The starting design is a 75-residue helical minibinder set against a putative signal transducing protein from Paludibacter, whose sequence here may be a single domain. All structures and binding changes described come from computation, not from observation.

Target sequence: MQNKEHAVEAYAGTLWEAQLIQSLLENAEIESYLVNALLNAYAFNPSIAGNVKVMISSNDVDQATIIINDYYTNKQKEDTMG

Starting binder sequence: SELSKLLSPEEKEQITRNFMPEMADATSGLAILIRMVAEKAPKASEKQKRRDIRMIAKYIQLFINRAIEVYDVLN

Folding the sequences together gives this model.
Amino acid sequence: MQNKEHAVEAYAGTLWEAQLIQSLLENAEIESYLVNALLNAYAFNPSIAGNVKVMISSNDVDQATIIINDYYTNKQKEDTMG
Amino acid sequence: SELSKLLSPEEKEQITRNFMPEMADATSGLAILIRMVAEKAPKASEKQKRRDIRMIAKYIQLFINRAIEVYDVLN
């Protein structure tokens, strides 16, 4: 069993993919917040901005993993059909 | 805009170069989101359907807001 609730990283990558994953998590009633999103939105050099991260509660990791895996499965369908 | 006055020509050029790849990511994401919602719709409750529609609408608003921001920065 987990000892204490803490924040964990569910995703790191582009601003728009991070926003999409956050939308899916929030739609499933999983609270999340973005790290580094503002710098990414206004950075003129993406190399300096770094990744945008989606942070969730450690209590939500199992459910979030299912949701994110479902997203990647659907993303793979788009690439195959595309 | 006031932000446009603060940016060099090089900075504006970088924003222009980044815009198309950024919007391609956003468009691909929207397509995936719509597919995921459509696949779940036959088994979704009415409450979940409303949440799904609202989610898509919010994501579309992010597109619009970003396009406006880029236009303001460049002009």

The binder sits on the target mainly through its second and third helices. Its Glu22, Met23, Ala26, Tyr59, Leu62 and Arg66 gather around the target's Trp16, while its Leu33, Met36 and Met55 cover a hydrophobic patch formed by the target's Leu20 and Leu24. Toward the edges, the binder's Arg35, Glu39 and Lys40 form salt bridges with the target's Glu78, Lys77 and Asp70, and residues near the binder's N-terminus rest on the target's Phe44.

Each candidate changes the binder and is compared with the incumbent, the best design up to that point.

What does F63M do, in the third helix, where the binder's Phe63 only grazes the target's Trp16?

Result: Predicted affinity rises, and this candidate becomes the incumbent. Met63 packs against Trp16, probably because a flexible chain fits against the indole more easily than a rigid ring. The binder's Ile15 also picks up the target's Tyr42, while its Leu62 loses the target's Gln19.

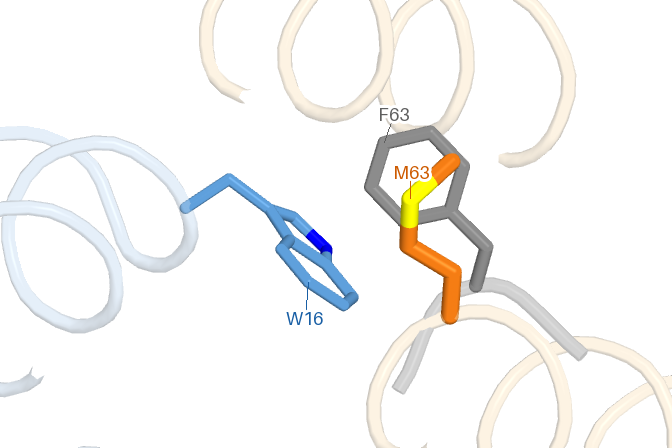
F63M beside the target's Trp16, with the old side chain gray, the new one orange and target residues blue. Here and below, any dashes link polar atoms that lie close in one sampled model; the text follows the consensus of the predictions, so the two can differ.

How does A26L/R35A/E69D fare? The binder's Ala26 lies against the target's Trp16, its Arg35 pairs with the target's Glu78, and its Glu69 hydrogen-bonds to the target's Tyr42.

Result: It ranks worse and is dropped. Ala35 and Asp69 hold no lasting contact. Leu26 still meets Trp16, but the binder's Met23 and Tyr59 come off that ring. The larger leucine may crowd its neighbours, although the three changes cannot be separated.

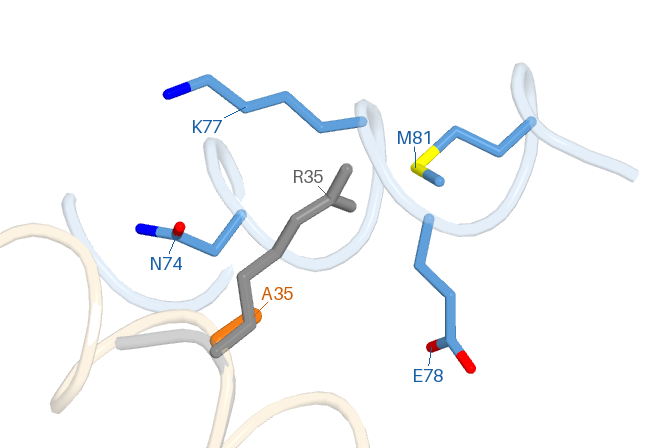
R35A with the target's Asn74, Lys77, Glu78 and Met81.

What follows from I53R, at a third-helix position that makes no regular contact with the target?

Result: Predicted binding is about the same, so the incumbent stays. Arg53 finds no partner either, which likely explains why adding a charge here matters little.

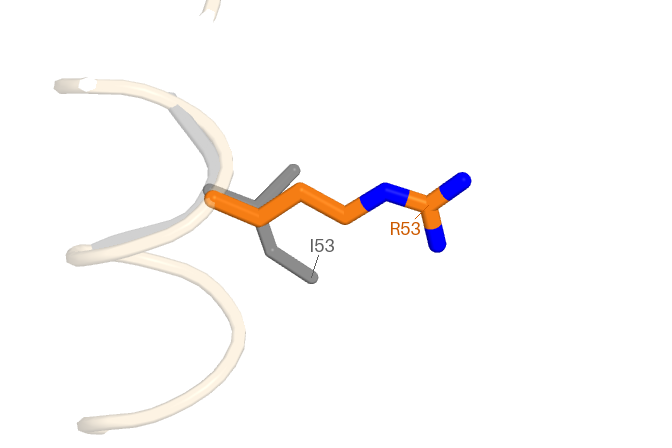
I53R, with no target residue near enough to be drawn.

What happens with E22D, which shortens a second-helix glutamate that both hydrogen-bonds to and packs against the target's Trp16?

Result: Predicted affinity falls sharply, and Glu22 is kept. Asp22 still touches Trp16, but its hydrogen bond now involves backbone, and the binder's Tyr59 and Leu62 lose the tryptophan. The charge is unchanged, so glutamate's reach seems to be what holds this cluster in register.

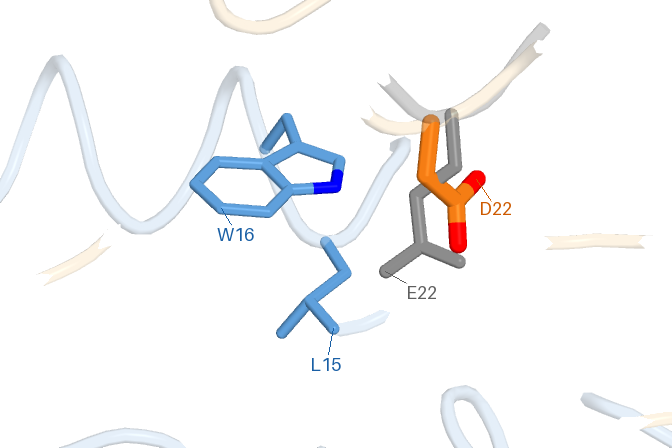
E22D with the target's Leu15 and Trp16.

And what happens with D25E, which lengthens an aspartate one helical turn along that only brushes the target's Trp16?

Result: The candidate is expected to be a stronger binder and takes over as incumbent. Glu25 hydrogen-bonds to the target's Thr14 and packs against both Thr14 and Trp16. The extra methylene plausibly carries the carboxylate to a partner that aspartate cannot reach.

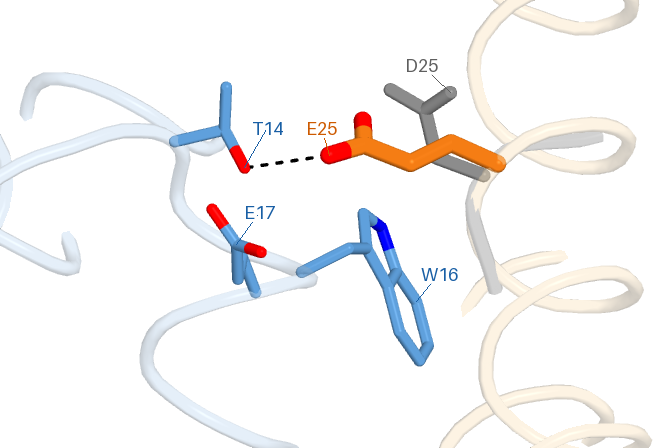
D25E with the target's Thr14, Trp16 and Glu17.

Does A31T make a difference, where the binder's Ala31 has only glancing contact with the target's Glu78?

Result: The ranking hardly moves, and alanine stays. Thr31 is just as marginal to Glu78, so its hydroxyl apparently has little to work with.

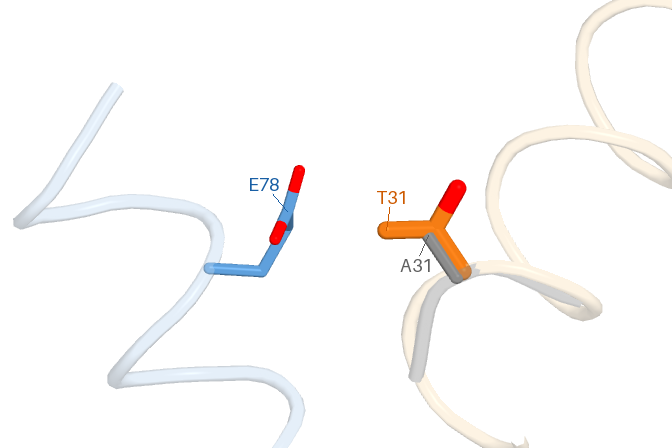
A31T beside the target's Glu78.

What comes of E25R, which reverses the charge of the binder residue now hydrogen-bonded to the target's Thr14 and lying against its Trp16?

Result: Predicted binding is much weaker, so Glu25 remains. Arg25 forms a salt bridge with the target's Glu17, but gives up the Thr14 and Trp16 contacts and brings its positive charge near the target's Lys75. The lost fit and the repulsion probably outweigh the new ion pair.

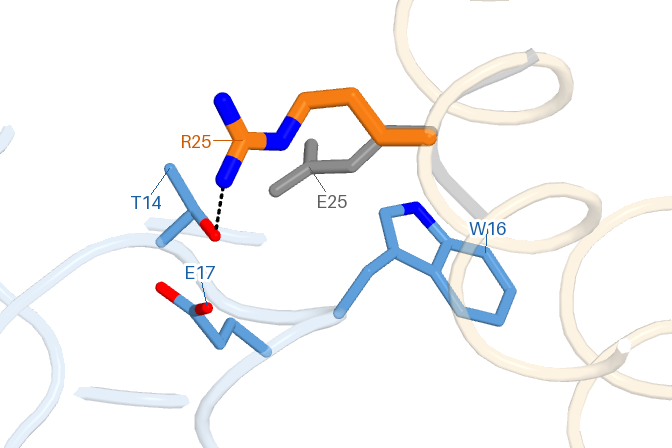
E25R with the target's Thr14, Trp16 and Glu17.

How does I32V compare, trimming a second-helix isoleucine that rests on the target's Tyr71, Asn74, Lys75 and Glu78?

Result: It ranks level with the incumbent and is not adopted. Val32 touches the same residues, suggesting that isoleucine's extra carbon is dispensable.

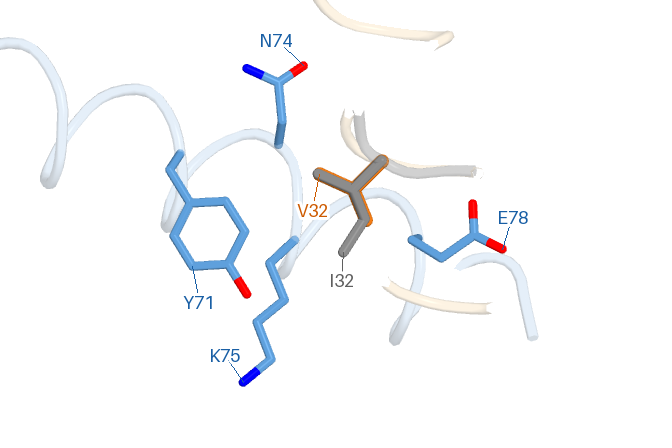
I32V with the target's Tyr71, Asn74, Lys75 and Glu78.

What is the effect of Y59F, which removes the hydroxyl from a third-helix ring lying on the target's Trp16 and Leu20?

Result: Predicted affinity holds steady, and the incumbent keeps its tyrosine. Phe59 preserves both contacts and adds the target's Gln19. The aromatic ring appears to do the work here.

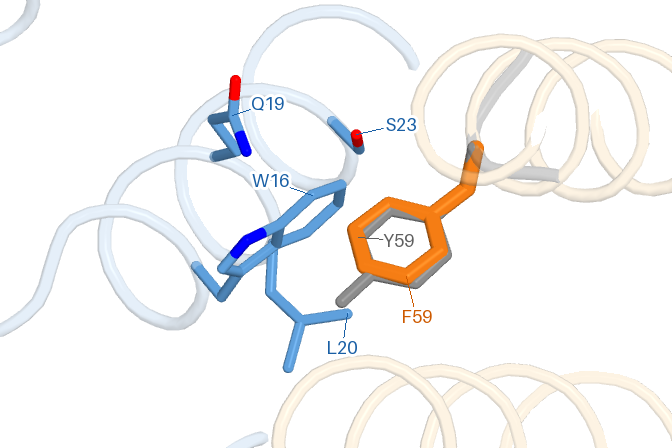
Y59F with the target's Trp16, Gln19, Leu20 and Ser23.

What about I32R, which puts a long, charged chain where the binder's Ile32 meets the target's Tyr71, Asn74, Lys75 and Glu78?

Result: The candidate is expected to bind about as well, and Ile32 stays. Arg32 hydrogen-bonds to Tyr71 and pairs with Glu78, but no longer packs on Asn74, and the binder's Met36 loses the target's Asp70. Gains and losses may cancel, particularly since charged groups pay to shed water.

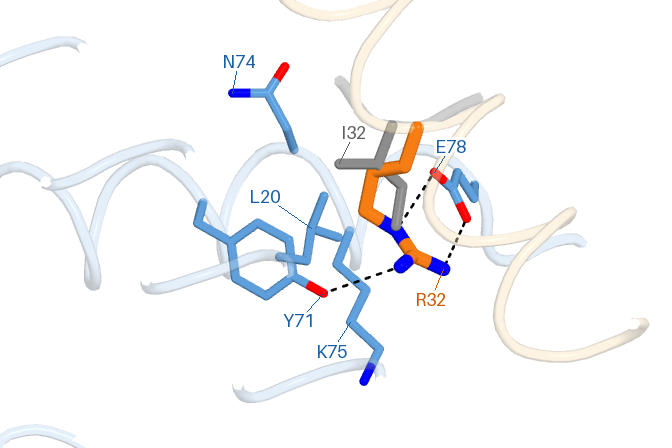
I32R with the target's Leu20, Tyr71, Asn74, Lys75 and Glu78.

Where does Q48E/V70A/V73L land? All three lie in the binder's third helix, where Gln48 skims the target's Asn27 and neither valine has a settled target contact.

Result: Predicted affinity falls, and the set is discarded. Leu73 reaches the target's Tyr42, but the binder's Leu3 loses that tyrosine and its Glu69 stops hydrogen-bonding to it. Glu48 and Ala70 stay clear of the target. Leu73 may displace other partners, though no single change can be blamed.

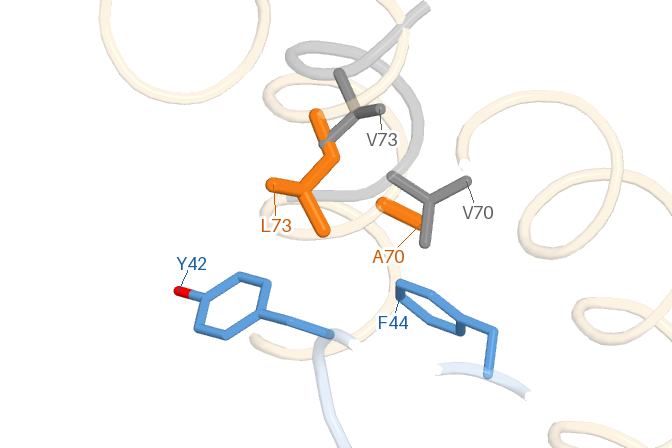
V73L and V70A with the target's Tyr42 and Phe44.

What does E69M do to a site where the binder's Glu69 hydrogen-bonds to and packs against the target's Tyr42?

Result: Predicted binding is essentially unchanged, and so is the incumbent. Met69 keeps the packing without the hydrogen bond, which suggests that bond is worth little or is easily compensated.

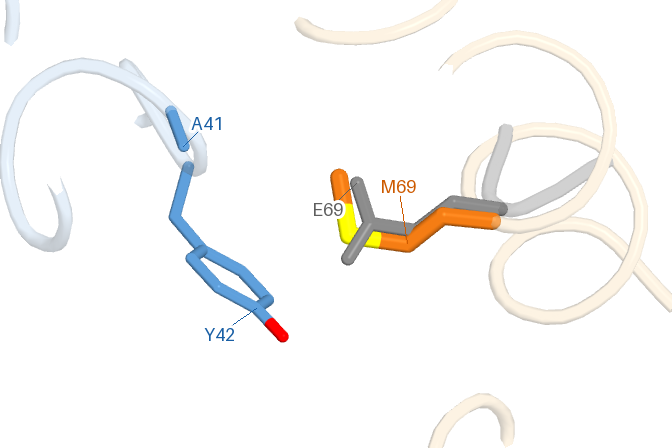
E69M with the target's Ala41 and Tyr42.

How does L30F/K58N/R66L perform? The binder's Leu30 has no stable target contact, its Lys58 pairs with the target's Glu26, and its Arg66 lies on the target's Trp16 while hydrogen-bonding to the backbone of the target's Ala41.

Result: It ranks far worse and is set aside. Phe30 scarcely reaches the target's Leu20, and Asn58 loses the salt bridge. Leu66 packs against the target's Trp16, Leu39, Asn40 and Phe44 but cannot make the hydrogen bond, and the binder's Glu25 stops packing on Trp16. New hydrophobic contact seemingly fails to repay the lost polar links, though each change's share is unknown.

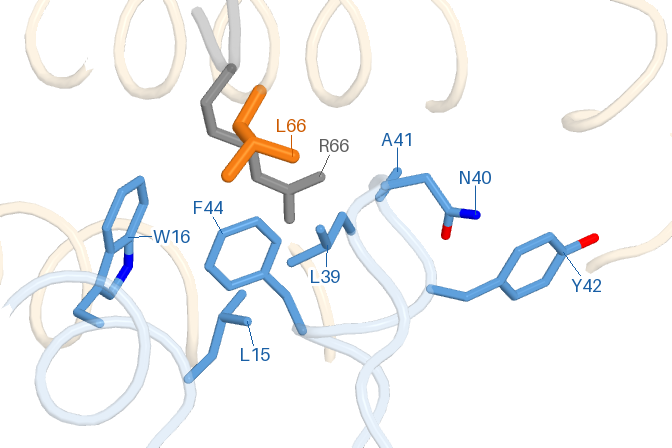
R66L with the target's Leu15, Trp16, Leu39, Asn40, Ala41, Tyr42 and Phe44.

What results from A31V/M36F/E69R? The binder's Ala31 grazes the target's Glu78, its Met36 spans the target's Leu24, Asp70, Tyr71 and Asn74, and its Glu69 bonds to the target's Tyr42.

Result: This candidate is expected to be a weaker binder, so the incumbent stands. Val31 and Arg69 behave much like their predecessors. Phe36 retains only Leu24, and the binder's Glu39 loses its salt bridge to the target's Lys77. A rigid ring fitting poorly in methionine's place is a plausible cause, but it is not tested alone.

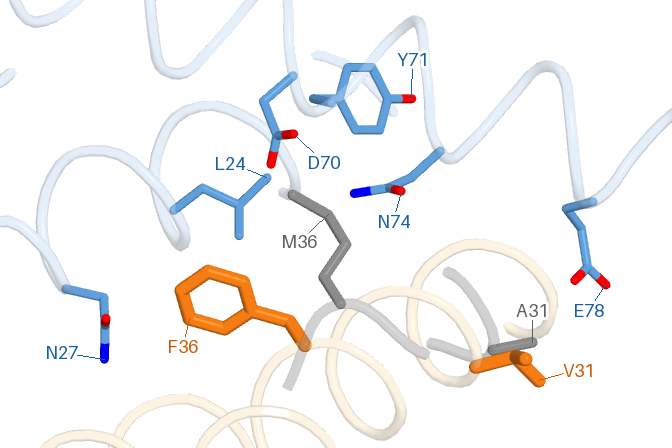
M36F and A31V with the target's Leu24, Asn27, Asp70, Tyr71, Asn74 and Glu78.

What does P21A/G29L/Y59F bring? In the binder's second helix, Pro21 has no consistent target contact and Gly29 barely meets the target's Leu20. Its Tyr59 lies on the target's Trp16 and Leu20.

Result: Predicted binding is stronger, and all three changes enter the incumbent. Leu29 packs against the target's Trp16, Glu17, Leu20 and Tyr71, Phe59 again adds the target's Gln19, and Ala21 stays out of contact. Since Y59F alone is neutral, leucine filling the space over glycine is the likeliest explanation. Replacing proline and glycine could also steady the helix, and these effects are not separated.

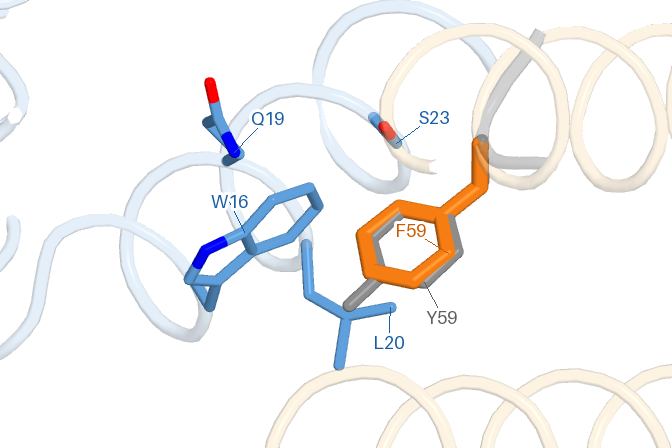
Y59F with the target's Trp16, Gln19, Leu20 and Ser23.

How does R35H turn out, given that the binder's Arg35 pairs with the target's Glu78 and hydrogen-bonds to the backbone of its Asn74?

Result: Predicted affinity barely shifts, and arginine is retained. His35 only brushes those two residues. These links at the rim probably add little, as water competes for them.

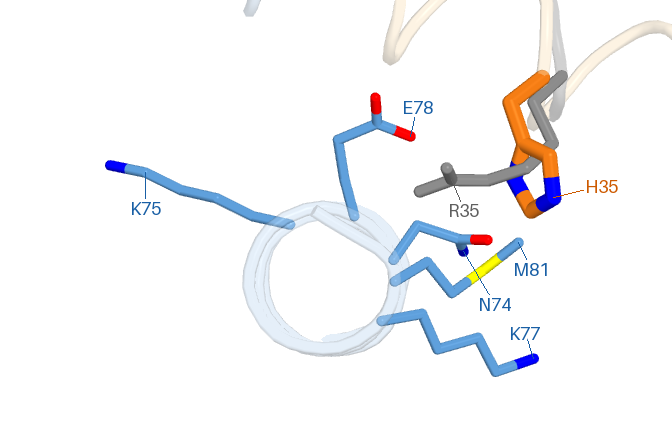
R35H with the target's Asn74, Lys75, Lys77, Glu78 and Met81.

What does E69D do by itself, now that the binder's Glu69 only skims the target's Tyr42?

Result: It ranks about the same and is not carried forward. Asp69 drops out of contact, but there is apparently little left to lose.

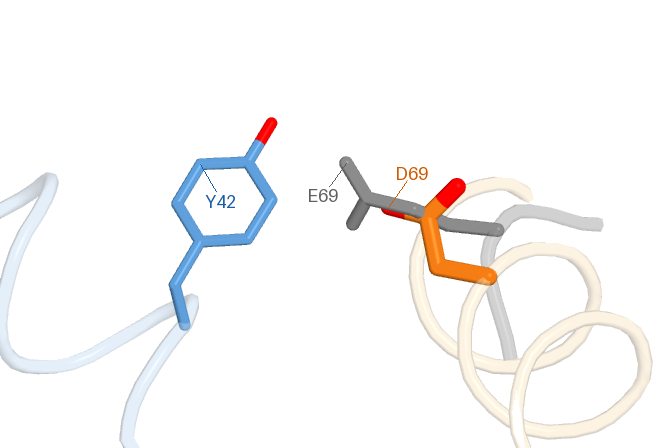
E69D beside the target's Tyr42.

How does M23I/R51H/E69I measure up? The binder's Met23 lies on the target's Trp16, and its Glu69 skims the target's Tyr42. Its Arg51 hydrogen-bonds to the backbone of the target's Asn27 and pairs with the target's Glu29.

Result: Predicted binding stays comparable, leaving the incumbent in place. Ile23 and Ile69 make no lasting contact, and His51 merely grazes Asn27. The contacts do not explain why these losses cost so little.

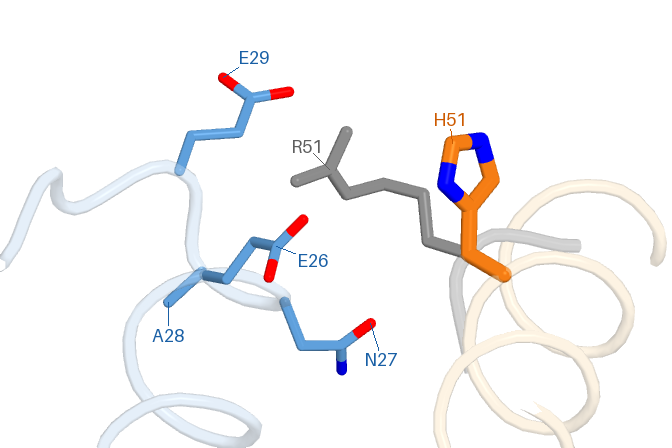
R51H with the target's Glu26, Asn27, Ala28 and Glu29.

What happens with R51I, which puts a hydrophobic side chain in place of the binder arginine linked to the target's Asn27 and Glu29?

Result: The ranking is again much the same, and Arg51 stays. Ile51 hardly reaches Asn27, and the binder's Leu29 loses the target's Tyr71. As with histidine, the arginine's polar links appear expendable.

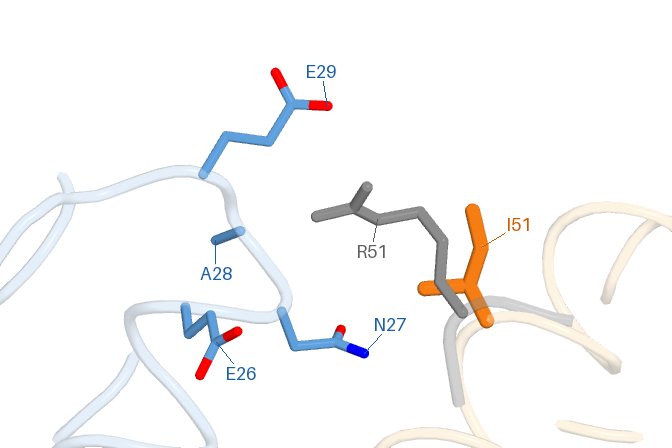
R51I with the target's Glu26, Asn27, Ala28 and Glu29.

The best design overall carries P21A/D25E/G29L/Y59F/F63M. It ranks far better than the start, and its interface is predicted with confidence.

Final binder sequence: SELSKLLSPEEKEQITRNFMAEMAEATSLLAILIRMVAEKAPKASEKQKRRDIRMIAKFIQLMINRAIEVYDVLN

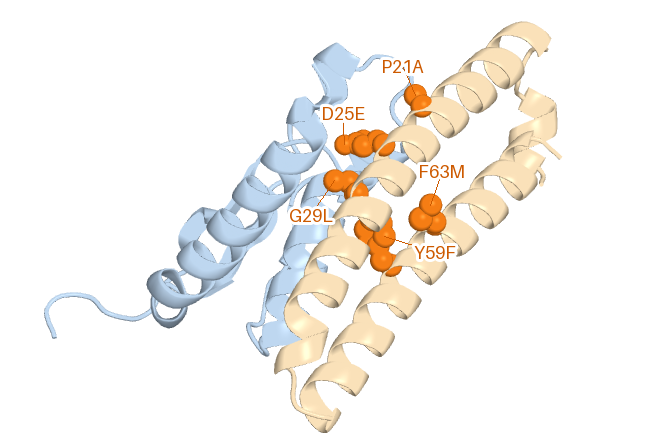
The whole final complex, with the target pale blue, the binder pale orange and side chains that differ from the start as orange spheres.

The predictions favor a binder that closely surrounds the target's Trp16 and covers the neighbouring Leu20. On the binder, that means glutamate at 22 to hydrogen-bond to the tryptophan, glutamate at 25 to reach the target's Thr14, flexible methionine at 63, and an aromatic ring, tyrosine or phenylalanine, at 59. Leucine at 29 also looks favorable, though it arrives with other changes.

Evidence from combined changes more tentatively supports keeping the binder's Ala26 small, its Met36 flexible over the target's Leu24 and Tyr71, and its Lys58 and Arg66 available to the target's Glu26 and Ala41 backbone. Binder positions 31, 32, 35, 51, 53 and 69 accept at least some substitutions with little predicted effect, even where a salt bridge comes or goes.

The clearest things to avoid are a shorter acid at binder position 22 and a short acid or an arginine at 25. Added contacts elsewhere do not reliably raise predicted affinity, and the designs that rank better all fit more closely around the target's Trp16.